The binder covered a patch of its target where the exposed faces of helices met the neighbouring loops, with aromatic and aliphatic side chains in the middle and charged ones around the rim. The target was an RRM domain-containing protein from the Colletotrichum orchidearum species complex, and the binder was a 63-residue miniprotein. Every structure and outcome here was predicted by a computer model, and none was measured.

The target sequence: MWIRNLPPNVTYNSLLGSIRGMGRVYATHINPPDEAKGHKTAAAKLVFFDLDAAQRFYSMASNPARRFIVQGMVAVVQHNRIKSEACDPGGNLSRALNIKGHPSFVNRRSLLGWFGEFFQYNLDEVVTIMHNEEMGEVRVLFGSYRSQAQAAYMALVRSHPPGQPGSLVWSVRYDHDPCA

The starting binder: MKKYTREELKAKAKEFKKESKAAGKPIVIQNFAKFLFGEDFDFEEDMDDDLFFELFDIIKALR

In the starting model, the binder's third helix lay across target Trp114, Phe118, Ala151, Met154, Ala155 and Arg158. The start of its second helix met the target's Phe118 to Gln120 stretch, and a binder loop reached target Arg146. Each variant was compared with its parent, the best design up to that point. All mutations were in the binder.

The first variant combined Ala33Ile and Phe52Ile. Ala33, in the second helix, had no lasting contact with the target, while Phe52, in the third, rested on target Ala151 and Met154. The pair was predicted to bind worse. Ile33 still made no stable contact, and Ile52 left Ala151 to lie against target Ser147, Gln150 and Met154. A branched side chain may have covered this surface less well than a flat ring, though neither mutation was tried alone.

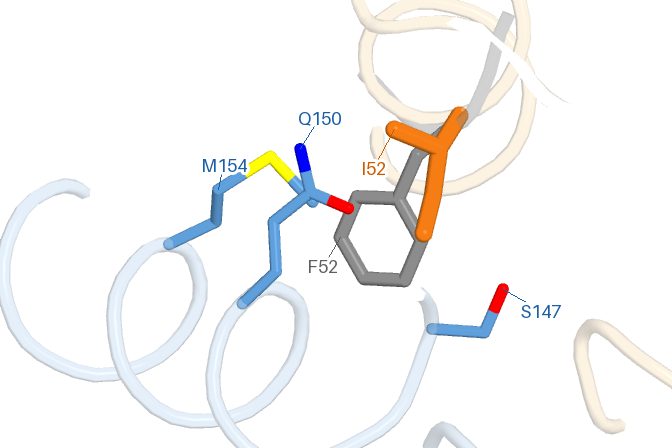
Phe52Ile by target Ser147, Gln150 and Met154, with the old binder overlaid on the new pose; in the close-ups, old side chains are gray, new ones orange and target residues blue. These views use one predicted model apiece and draw its polar contacts as dashes; some don't hold up in repeat predictions, and the text doesn't count them.

Next came Gln30Tyr with Phe43Ser. Gln30, in the second helix, lay against target Phe119 and Gln120 and hydrogen-bonded to the Gln120 backbone. Phe43, in the loop, touched target Ser147. This variant ranked far lower, and the model could not place it reliably. Added bulk at one site or a lost ring at the other could have been responsible.

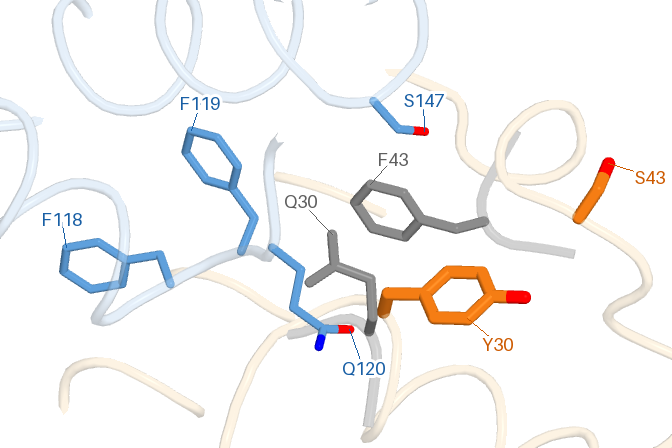
Gln30Tyr and Phe43Ser, with target Phe118, Phe119, Gln120 and Ser147.

Glu44Ile altered a loop residue that leaned on target Arg146 and hydrogen-bonded to it through its own backbone. The mutation was predicted to be neutral. Ile44 settled against target Ala27 and Lys45, with a backbone hydrogen bond to Lys83, while binder Asp42 and Glu45 formed salt bridges to target Lys45. These gains apparently offset the loss of Arg146 and of some third-helix contacts.

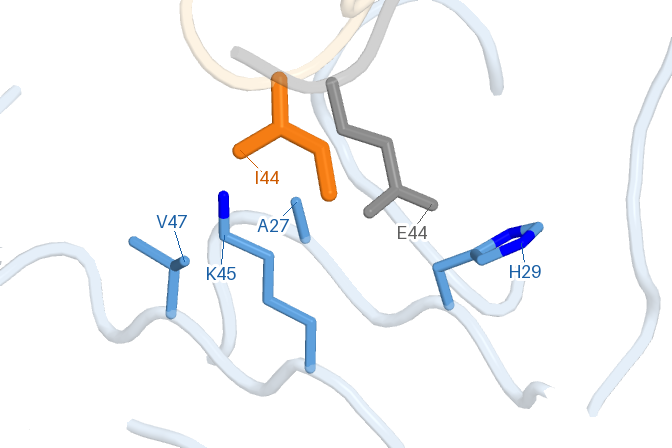
Glu44Ile near target Ala27, His29, Lys45 and Val47, with the old binder superposed on the new pose.

Phe53Lys and Phe56Leu changed two rings in the third helix. Phe53 lay on target Met154 and Arg158, and Phe56 sat among Trp114, Phe118, Ala155 and Arg158. Together the mutations underperformed in silico. Both new side chains reached only Met154, so the likely cost was the vacated aromatic site, perhaps compounded by a positive charge near Arg158.

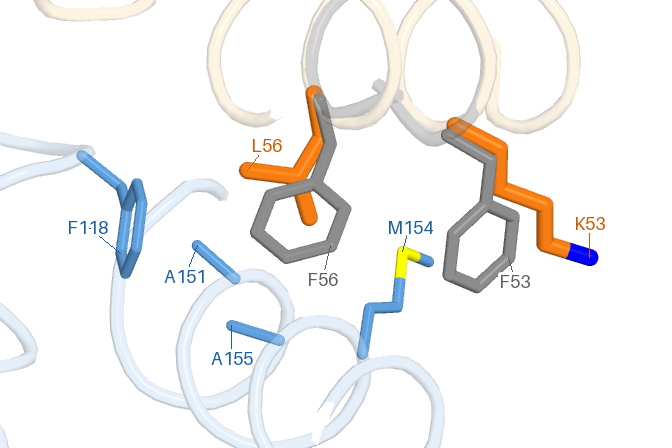
Phe53Lys and Phe56Leu with target Phe118, Ala151, Met154 and Ala155, the old binder overlaid on the new pose.

Gln30Ala removed the side chain that bonded to the target's Gln120 backbone, and its partner Asp57Glu lengthened a third-helix acid that formed a salt bridge with target Arg158. Predicted binding was far worse. No trustworthy pose emerged, so there were no contacts to show which change mattered.

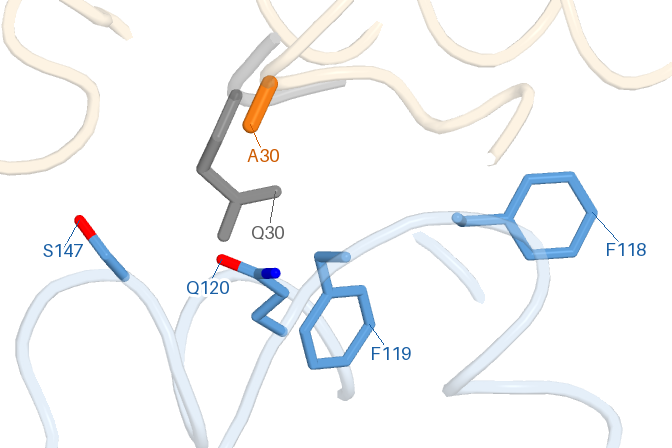
Gln30Ala, with target Phe118, Phe119, Gln120 and Ser147.

Asp57Trp, made alone, replaced that same salt-bridging acid with a large ring. It was expected to hurt. Trp57 lay against target Arg158, but the binder shifted, and Phe56 lost its own contact with that arginine. Packing a ring there seemed a poor substitute for pairing the charge.

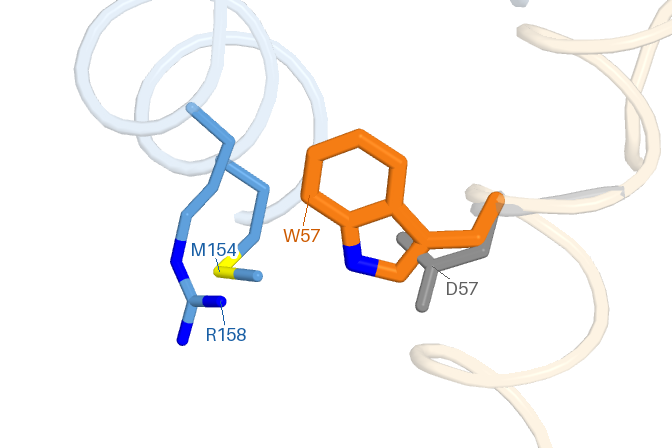
Asp57Trp beside target Met154 and Arg158, with the old binder superposed on the new pose.

Glu45Pro and Phe56Met paired a loop residue that only grazed target Arg146 with the ring seated by target Trp114 and Phe118. The combination was predicted to be strongly deleterious, and its placement was uncertain. Flexible methionine may have filled the ring's site poorly, or proline may have distorted the loop.

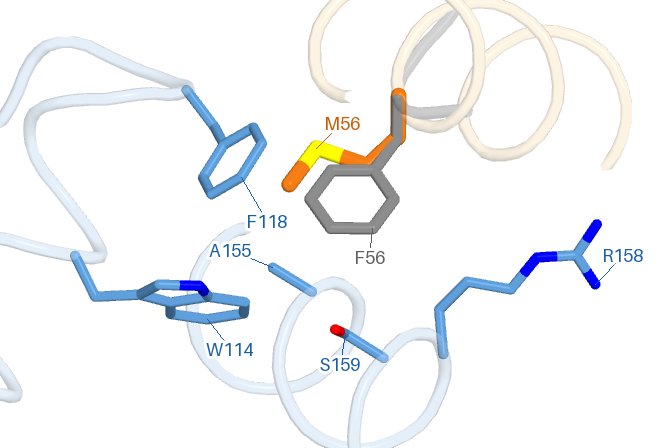
Phe56Met among target Trp114, Phe118, Ala155, Arg158 and Ser159, with the variant laid over the parent's pose.

Phe56Leu then appeared by itself, taking away the ring that touched target Trp114, Phe118, Ala155 and Arg158. It ranked lower than the parent. Leu56 exchanged all of those neighbours for Ala151 and Met154, and binder Phe52 moved from Met154 toward Ser147. Being hydrophobic was evidently not enough, and the site probably needed the reach and flat face of phenylalanine.

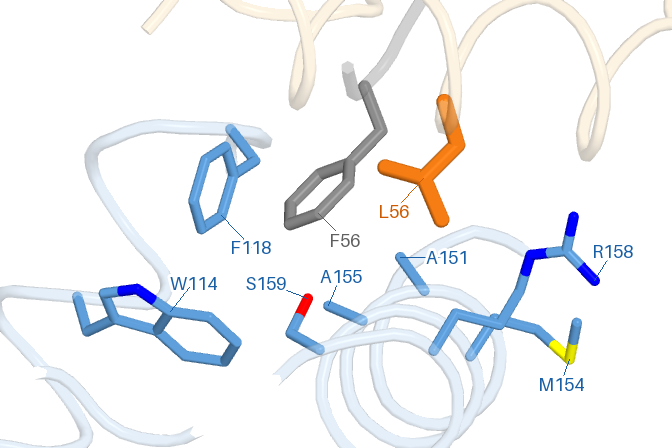
Phe56Leu, with target Trp114, Phe118, Ala151, Met154, Ala155, Arg158 and Ser159.

Ile29Val and Phe56Trp shrank one neighbour of target Phe118 and enlarged another. Ile29, in the second helix, both packed against Phe118 and shared a backbone hydrogen bond with it. The variant was predicted to bind far worse and had no dependable pose. Tryptophan may have been too large, but its effect could not be separated from that of the valine.

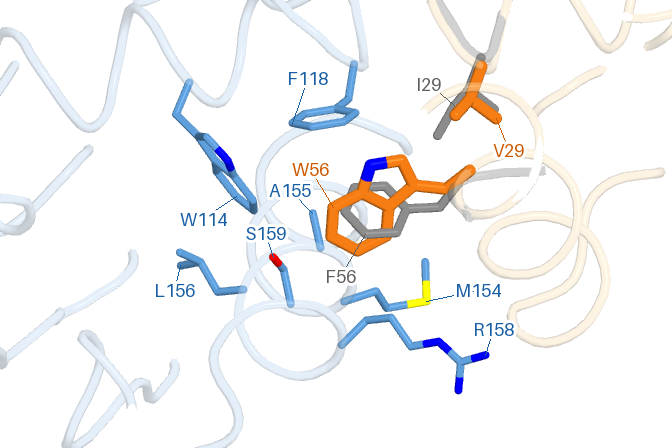
Phe56Trp and Ile29Val with target Trp114, Phe118, Met154, Ala155 and Arg158, the variant laid over the parent's pose.

Phe56Glu put an acid in place of the ring between the target's Trp114, Phe118, Ala155 and Arg158. It underperformed badly in silico, leaving the model unable to settle on a complex. Despite the nearby arginine, burying a charge among nonpolar groups was probably too costly.

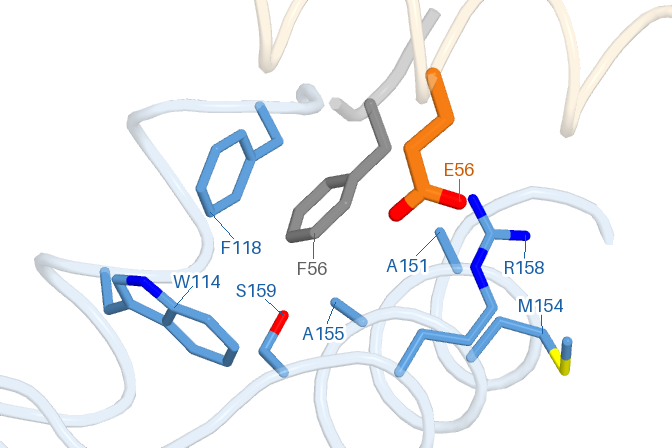
Phe56Glu, with target Trp114, Phe118, Ala155, Arg158 and their neighbours.

Phe43Val trimmed the loop ring on target Ser147, while Phe53Tyr added a hydroxyl to the ring on target Met154 and Arg158. The pair ranked about level with the parent. Val43 only brushed Arg146 and Ser147, and Tyr53 kept Met154 but left Arg158 for a hydrogen bond to Gln150. With binder Glu45 also pairing with target Lys45, gains and losses may have cancelled.

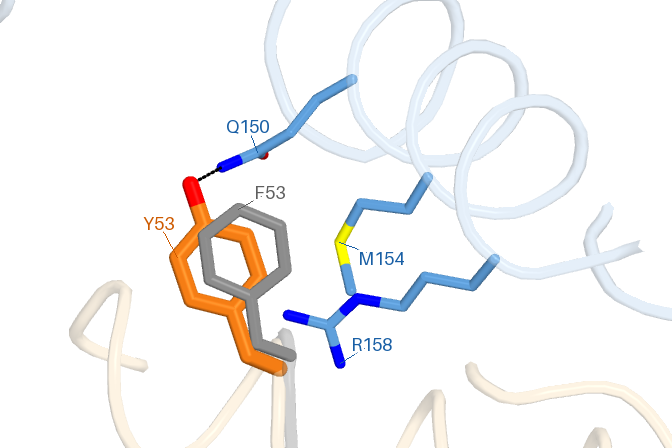
Phe53Tyr by target Gln150, Met154 and Arg158, with the old binder overlaid on the new pose.

Glu44Asp kept the charge but shortened the loop residue that lay against target Arg146. It was predicted to be deleterious. Asp44 made only glancing contact with target Ala27, Lys45 and Arg146. Unlike isoleucine, it seemed to give up the original hold without finding another.

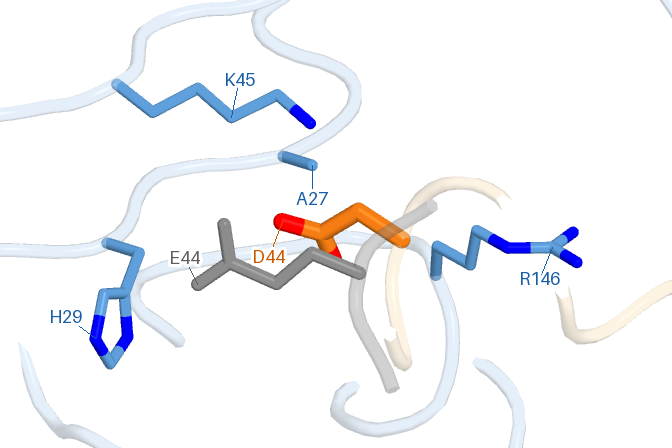
Glu44Asp near target Ala27, His29, Lys45 and Arg146, with the old binder superposed on the new pose.

Gln30Pro came with Asp49Asn. Gln30 touched target Phe119 and Gln120, and Asp49, early in the third helix, rested on target Met154. This variant was predicted to bind better and became the parent. Pro30 kept Phe119 but lost Gln120 and its hydrogen bond, while Asn49 stayed on Met154, so the contacts did not explain the gain. Proline may have steadied the start of its helix, or a neutral amide may have suited methionine better than an acid did.

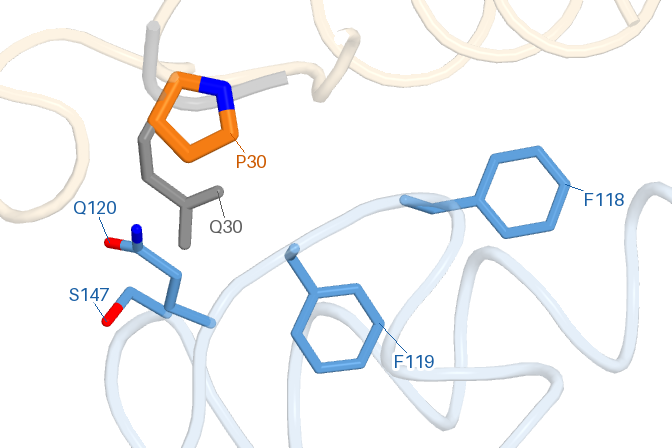
Gln30Pro, with target Phe118, Phe119, Gln120 and Ser147.

Val28Ile added a carbon to the loop residue just before the second helix, which in this parent touched only target Phe118. It outperformed the parent in silico and was carried forward. Ile28 held on to Phe118 and also reached Gln120, suggesting that the longer side chain filled spare room along this edge.

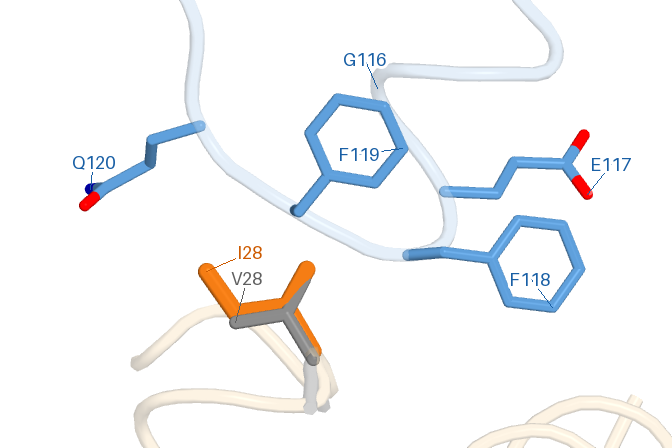
Val28Ile beside the target stretch from Gly116 to Gln120.

Phe43Leu and Ile59Val made two hydrophobic residues smaller. Phe43 now lay on target Phe119 and Ser147, and Ile59, in the third helix, on target Phe118. The pair was expected to hurt greatly. Leu43 scarcely reached Ser147, and Val59 only skimmed Glu117 and Phe118. Thinner packing at both sites probably outweighed a new hydrogen bond from binder Asn49 to target Gln150.

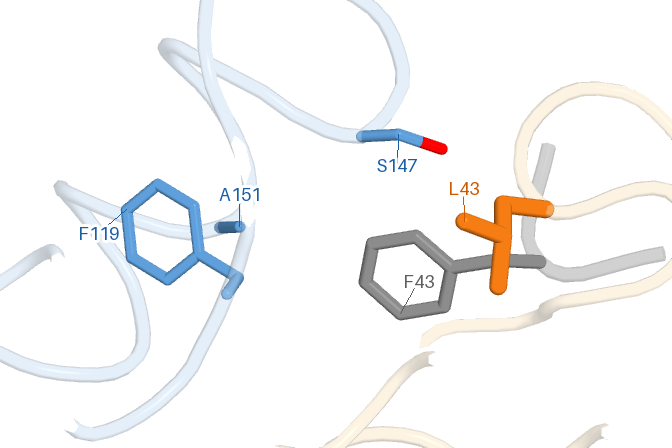
Phe43Leu, with target Phe119, Ser147 and Ala151.

Ile29Val, this time alone, shortened the residue that met target Phe118 through both backbone and side chain. It ranked far lower. Val29 preserved the backbone hydrogen bond but no longer packed on the ring, and binder Phe43 lost target Phe119. Isoleucine's extra carbon therefore appeared to matter a great deal, and its removal might have been enough to explain the earlier result with Phe56Trp.

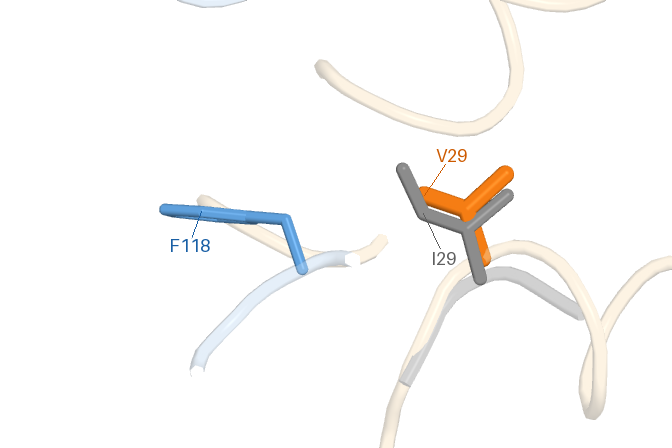
Ile29Val next to target Phe118.

Phe52Trp enlarged the ring then covering target Ala151, Met154 and Ala155, while Phe53Leu reduced its neighbour on target Met154 and Arg158. The pair was predicted to be beneficial, and both mutations were kept. The new side chains had the same partners as the old. In the loop, binder Phe43 traded its packing for a backbone hydrogen bond to target Arg146, and Glu44 gained a hydrogen bond to target Tyr26. The broader ring may have covered the small alanines more fully, but neither mutation could be credited alone.

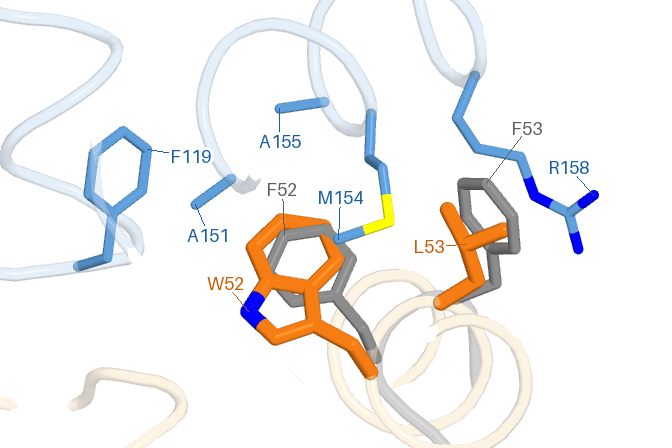
Phe52Trp and Phe53Leu, with target Phe119, Ala151, Met154, Ala155 and Arg158.

Phe56Leu and Asp57Gly replaced the central ring, which now also touched target Ser159, and the acid paired with target Arg158. Binding was predicted to be far worse, with no credible pose. Leucine alone had already ranked lower in the starting design, and glycine probably added to the cost by removing the salt bridge and loosening the helix.

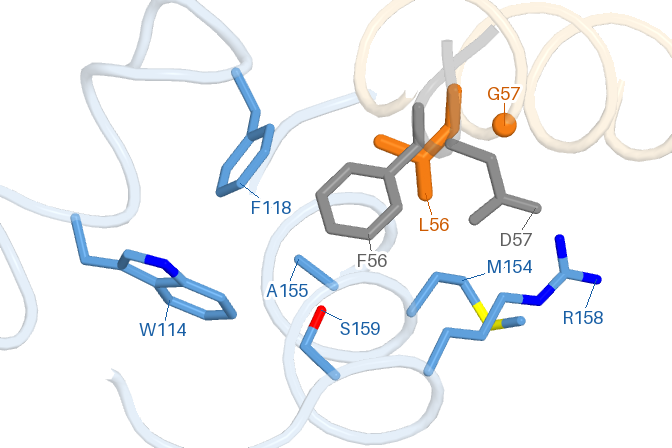
Phe56Leu and Asp57Gly, with target Trp114, Phe118, Met154, Ala155, Arg158 and Ser159.

The best design overall carried Val28Ile, Gln30Pro, Asp49Asn, Phe52Trp and Phe53Leu. It ranked far higher than the start, and the model was confident of its interface.

Its sequence: MKKYTREELKAKAKEFKKESKAAGKPIIIPNFAKFLFGEDFDFEEDMDNDLWLELFDIIKALR

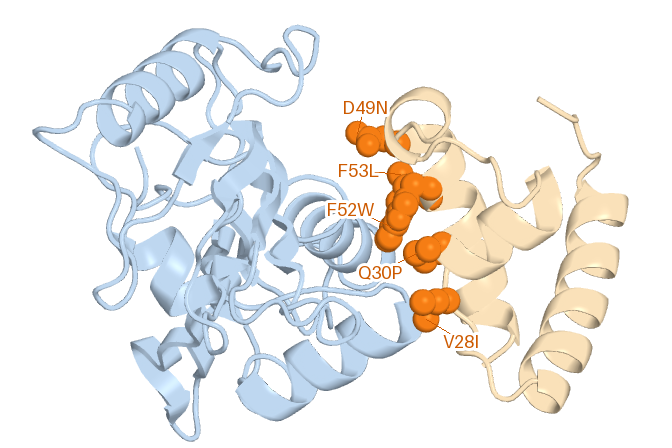
The whole final complex, with the target in pale blue, the binder in pale orange and the side chains that differ from the start as orange spheres.

Above all, the predictions favored close hydrophobic packing around target Phe118. That meant isoleucine at binder positions 28 and 29, the latter with its backbone hydrogen bond, and phenylalanine at 56, reaching across to target Trp114, Ala155 and Arg158. Binder Ile59 completed the cluster, although it was never varied alone. Over target Ala151 and Met154, they favored a broad aromatic at 52 with leucine beside it at 53. Proline at 30 and asparagine at 49 were likewise supported only as a pair.

At the rim, the predictions favored an acid at binder position 57 facing target Arg158, and glutamate over aspartate at 44 near target Arg146 and Tyr26, though isoleucine there was neutral. Binder Lys60 bonded to target Ser159 and binder Arg63 paired with target Glu117, but neither was tested. The changes to avoid, by these predictions, were shrinking the side chains around Phe118, putting a charge at position 56, and exchanging the salt bridge at 57 for bulk.